The target was dynein light chain from fabids.

Target sequence: MEKSDQKQKQRHEQNILLPQQQQHKQGYSDHVCRDRVQDQPQSKVQAGLIREVDQEVKLAATAISLNVRLRSSSHMPHHMQDRALRRTRSLIDSAAAAAKALSSKPRPNPTHIARALKKEFDSLYGPAWHCVVGKSFGSFVTHSPGGFLYFSIDDSLSVLLFKTEVQLVTEQQPRKPAN

Starting minibinder sequence: SLSYNYAFVYLELEDDEVLGLPAKPGDEVVVIYTYNGKEYEARLRALPPNPPTVEEDENGNLEVTGEQEVEIRDEDGNIVLPRSPRRVTVRLRR

The predicted pose of the binder on its target:
């Protein structure tokens, strides 16, 4: 990934996709495991595939236990996905408990969820993360590795968490065009 | 119908990046994001259009025009952009 320094001559379109592209891109996690690779040591290939499947199974179980439908991760590390799901669940449950203690109607607060996730991810994994929360929206698939997670929770809120590159002061940053 | 229930919300990010998401007209989408080192809250609502205009440029990128309500606040809660309807054209890269 060379775009880190060349102000994006490349298409740094990690976070922009048409909805249609988002819907049919994840079709190759399990099926790749069937083919034998001639150039690789057999035990190394099998070990890597077994670990990847095990992590996917654990994440799916976590999602089910949290009432989450995991929609797309764009290769985000499993532990980061797990953290986002659990944090979101915790924020919703805490708000519901507080509402009951005040005899008020529980309702999720999209701003609070989005801000908490964004700030936590900036702190743990570096800036710049952005978080989108809403009742109904689609997402796009980016080929940006590791910086994209889209899921829904309680069949009512959708959450998109994604990272974009931050340009450092020591790297030349072009002036934006007019507009 | 498909085109009626298919609108977008848009938000410009740094480095000419644009967040563009399909959204149900009328529903609010909240975005917490970083711009120029500072945190902002954008509240976006896709307005019900006669279908968004979609055109393809010479490089195969799509240009989508739609309408949305936008309100932006800074991290202290101050209004940076008061709630207003806006017509937005964005380029979505492939």

All structures and binding effects described here were computed, and none was measured.

Given T34→I, the first candidate was expected to fall far short of the starting design in binding the target. In the binder's third strand, T34 had hydrogen-bonded to target K118, packed against A128 and made a backbone hydrogen bond to H130. With isoleucine, the binder could not be placed reliably on the target. Both residues are β-branched, but isoleucine is larger and has no hydroxyl, which suggested a need for a small polar side chain. The starting design remained the working design.

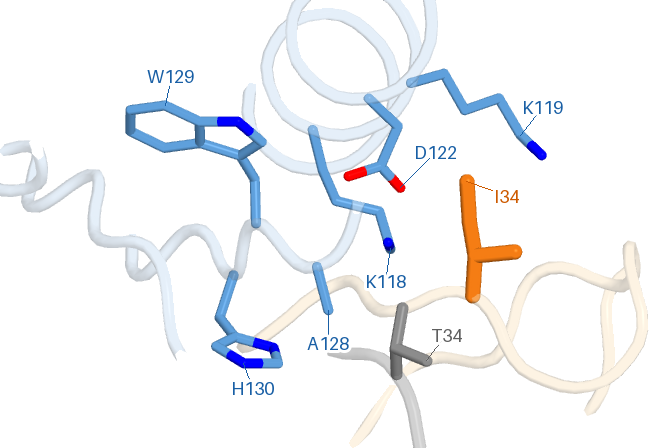
T34→I laid onto the earlier pose near target K118, A128 and H130, with the old side chain gray, the new one orange and target residues blue. Only one of the repeated predictions is pictured each time, with dashes for its possible hydrogen bonds; a bond that most other predictions lack is treated as absent in the text.

Carrying E17→T, the binder was predicted to be about as strong as the working design. E17, in the second strand, had only grazed target H12, N15 and T164, and threonine made no persistent contact. Although the pose moved, the glutamate seemed to have contributed little. The substitution was not kept.

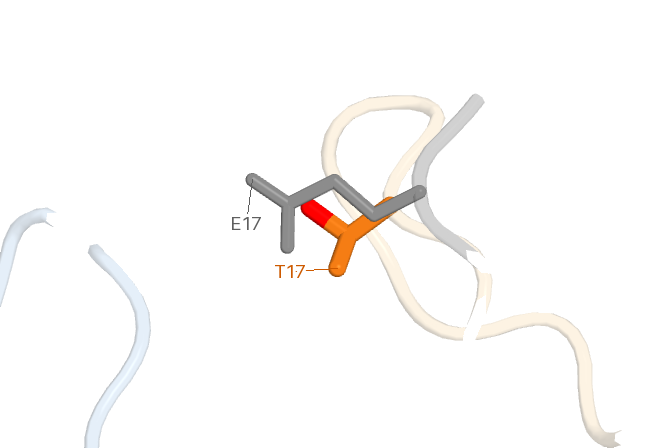
E17→T, with the old binder laid onto the new pose and no target residue near enough to draw.

Following P22→F, predicted affinity increased relative to the working design. This second-strand position kept its backbone hydrogen bond and packing with target G138, and the phenyl ring also reached S139. The pose shifted: binder G20 paired its backbone with target F140, L19 packed on V141 and E17 on T142, while D15 lost its hold on Q167. Proline lacks an amide hydrogen and restricts the backbone, so its removal may have allowed longer strand pairing, with the ring adding buried surface. This candidate became the working design.

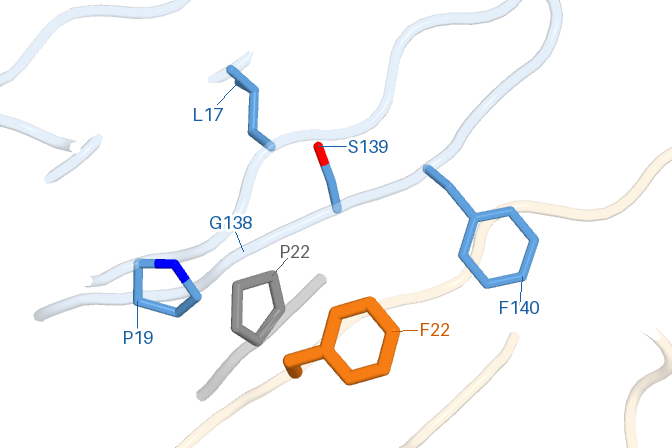
P22→F beside target G138, S139 and F140.

The Y10→M candidate was computed to bind about as strongly as the working design. Neither tyrosine nor methionine at this first-strand position held a stable contact with the target, so the exchange had little to alter at the interface. Y10 was retained.

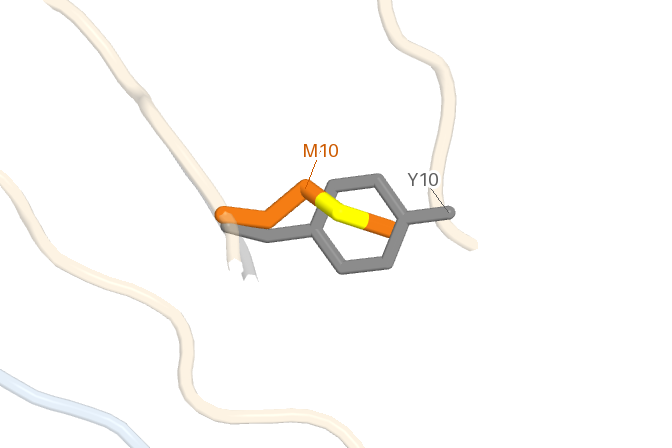
Y10→M, with no target residue near enough to draw.

With D15→G, modelled engagement of the target persisted essentially unchanged. This binder loop residue had already lost its hydrogen bond to target Q167 when P22→F was introduced, and now only brushed K7. Glycine brushed Q167 instead. The carboxylate appeared dispensable in this pose, but removing it brought no advantage and D15 stayed.

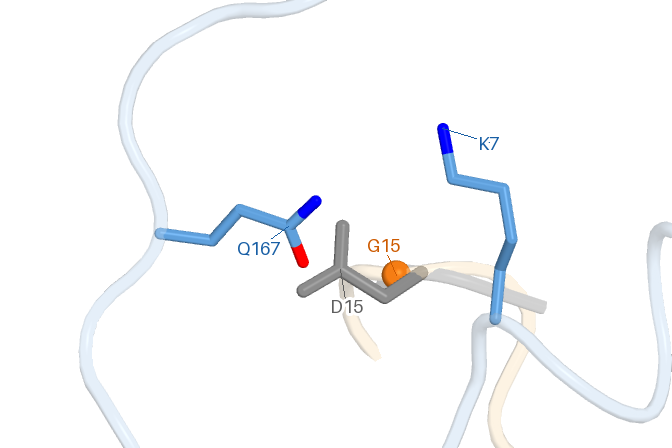
D15→G near target K7 and Q167.

V18→M was expected to leave binding much as it was. Valine, in the binder's second strand, had lain at the fringe of target F140, V141 and T142, whereas the longer methionine packed on F140. That added contact may have been offset by the cost of ordering a flexible side chain. The working design was unchanged.

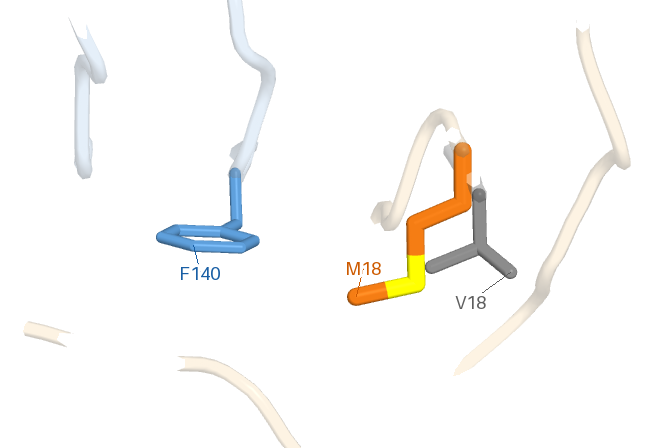
V18→M next to target F140.

Given V29→L, the variant was expected to surpass the working design in binding. Both residues packed against target F137 from the binder's third strand, but leucine reaches farther and may have fitted the ring better. Elsewhere, the binder took hold of the target's C-terminal tail: Y10 and E12 formed backbone hydrogen bonds to N179, and Y35 packed on K176. Binder E17 lost its packing on target T142. The local contacts did not explain these distant changes. V29→L was carried forward alongside P22→F.

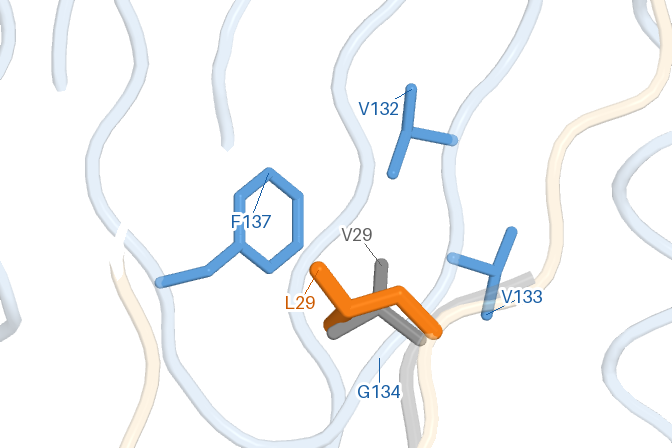
V29→L among target V132, V133, G134 and F137.

Carrying E39→Y, the binder was predicted to be no different in strength from the working design. E39, in the fourth strand, had formed salt bridges with R115 and K119 on a target helix and packed against K118. Tyrosine gave up the salt bridges, kept the packing and hydrogen-bonded to target D122. The new bond plausibly compensated, indicating that a negative charge was not essential here. The substitution was not adopted.

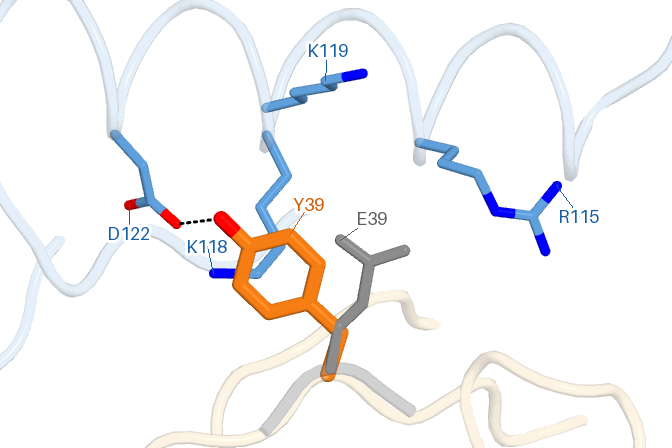
E39→Y facing target R115, K118, K119 and D122.

Predicted affinity decreased after Y10→E. Unlike when methionine was tried, binder Y10 now packed on target N179 and made a backbone hydrogen bond to it. Glutamate maintained neither contact, and the pose shifted. Binder E12 also released N179 and Y35 left K176 and P177, although E17 gained a hydrogen bond to target T142. The aromatic ring had probably become useful only once the tail lay against it. Y10 was kept.

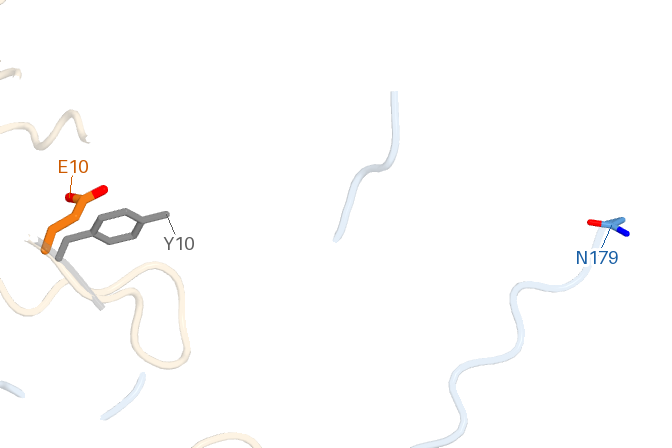
Y10→E near target N179.

The L92→S candidate was computed to bind more weakly than the working design. Leucine, in the binder's seventh strand, had packed against target F140, while serine made no lasting contact. The pose moved, and hydrogen bonds from binder Y10 and E12 to target N179, and from N36 to the R175 backbone, disappeared. Serine was presumably too small and polar to cover the phenyl ring, and it was discarded.

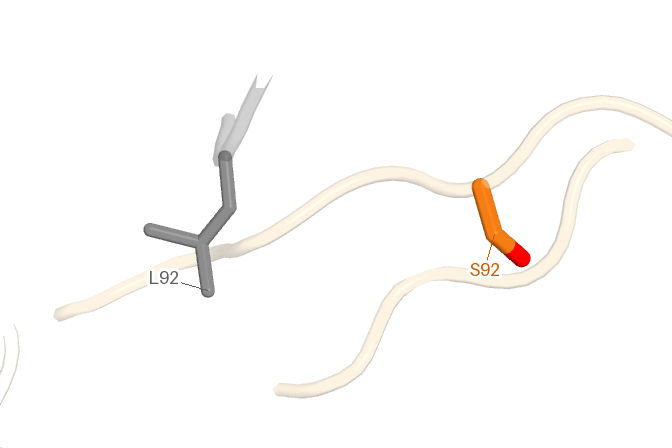
L92→S, with the old binder laid onto the new pose and no target residue near enough to draw.

Modelled engagement of the target waned with E39→R. Arginine still packed on target K118, but the salt bridges were gone and its positive charge sat close to R115. Binder E41 lost its contacts with target T111 and Y10 its bond to N179, while E17 gained a hydrogen bond to T142. Since neutral tyrosine had been tolerated, repulsion from the basic helix was a likelier cause than loss of the salt bridges alone. E39 remained.

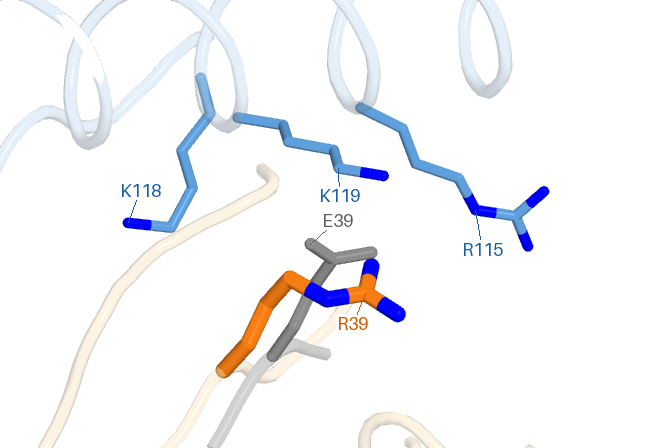
E39→R facing target R115, K118 and K119.

E12→D was expected to weaken binding. In the binder's first strand, E12 had combined a salt bridge to target R175 with a backbone hydrogen bond to N179. Aspartate preserved only the salt bridge. Binder Y10, Y35 and N36 also lost tail contacts, although E17 gained a hydrogen bond and packing with target T142. Being a methylene shorter, aspartate may have been unable to reach R175 while leaving the rest of the tail in place. It was not kept.

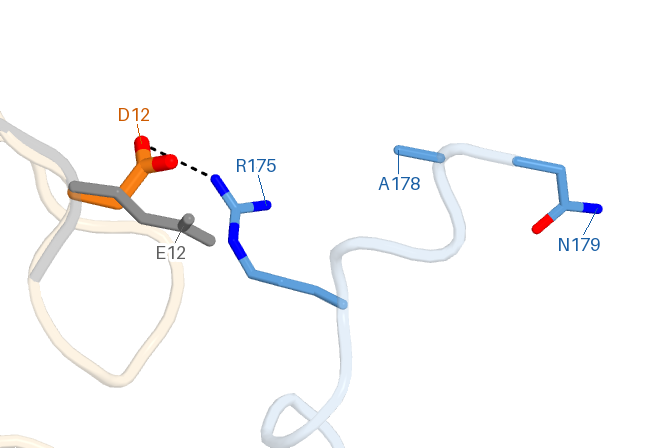
E12→D near target R175, A178 and N179.

Given L29→I, the variant was expected to fall short of the working design in binding. Isoleucine still packed on target F137, yet binder Y10, E12 and R86 lost their hydrogen bonds to target N179. Leucine had now been favored over both valine and its own isomer, suggesting that β-branching suited this site less well, although the contact with F137 did not reveal why. L29 was retained.

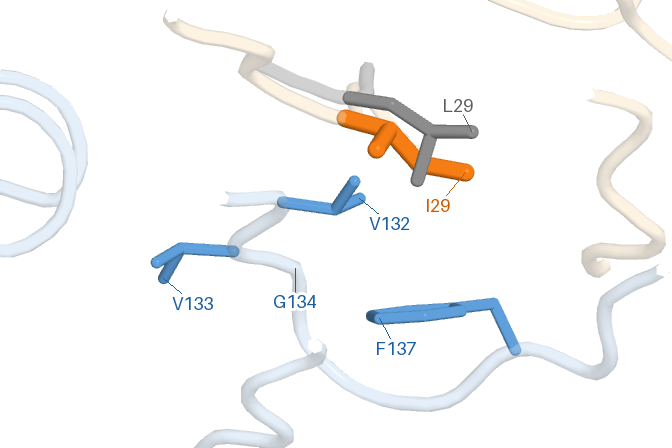
L29→I among target V132, V133, G134 and F137.

Carrying L81→V, the binder was predicted to match the working design in strength. Leucine in this binder loop had only skimmed target A178 and N179. Valine packed on A178, but the neighboring binder residue V80 lost its packing on K176. The two changes appeared to cancel, and L81 stayed.

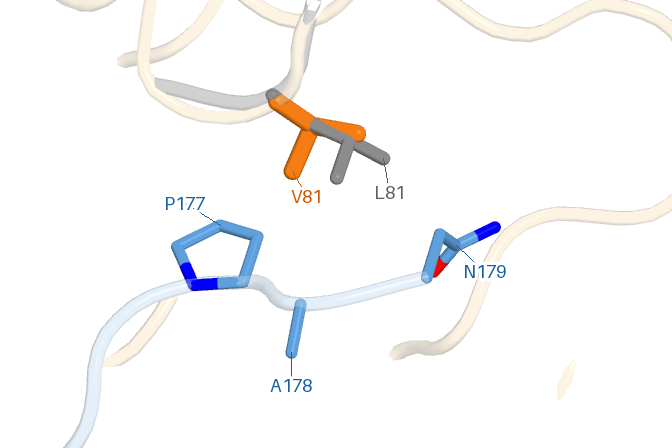
L81→V beside target P177, A178 and N179.

Following L92→Y, predicted affinity decreased. Tyrosine packed on target F140 as leucine had, but binder Y10 and E12 lost their bonds to N179 and Y35 its packing on K176. Binder E17 gained a hydrogen bond and packing with target T142. Taken with serine, this suggested that a medium-sized aliphatic residue fitted best, though the local contact alone did not account for the decline. The substitution was set aside.

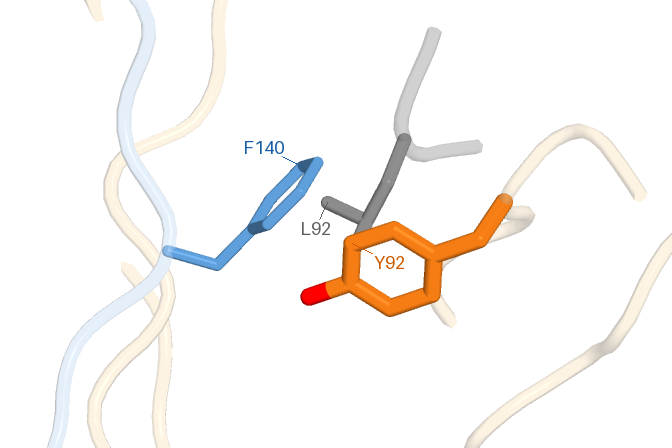
L92→Y against target F140.

The best design overall was P22→F/V29→L. Its interface was modelled with confidence, and it was predicted to bind far better than the starting design.

Final sequence: SLSYNYAFVYLELEDDEVLGLFAKPGDELVVIYTYNGKEYEARLRALPPNPPTVEEDENGNLEVTGEQEVEIRDEDGNIVLPRSPRRVTVRLRR

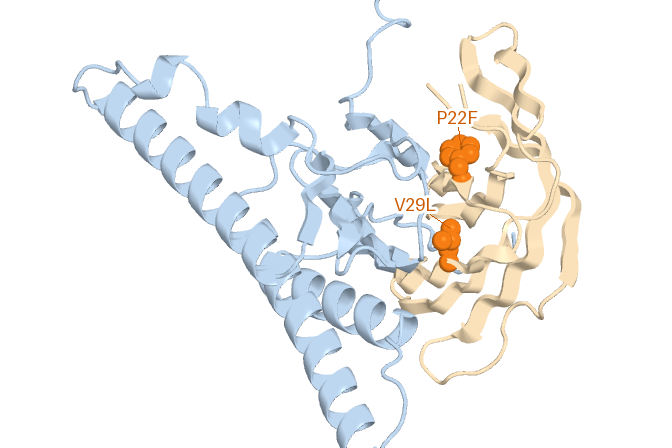
The final complex, with the target pale blue, the binder pale orange and the P22→F/V29→L side chains as orange spheres.

The predictions favored a binder that paired backbones with two target strands, through G20 and F22 to target F140 and G138, and through V30 and I32 to target V133 and C131. Nonpolar side chains accompanied this pairing: binder L13 and L19 met target F162, L21 and V31 met V132, and I32 lay against the helix, although these were never varied. Among the positions tested, phenylalanine was preferred to proline at 22, and leucine was preferred at 29, against target F137, and at 92, against F140. Near the target's basic helix, the predictions favored small, polar T34 and either glutamate or tyrosine at 39.

Binder Y10 and E12 helped hold the target's tail, apparently through aromatic packing and an acidic side chain of sufficient length. Tail contacts were lost with several unrelated substitutions, however, so that grip may be fragile. Binder positions 15, 17, 18 and 81 tolerated the changes tried. The predictions argued against isoleucine at 34, β-branching at 29, a positive charge at 39, glutamate at 10, a shorter acid at 12, and either serine or tyrosine at 92.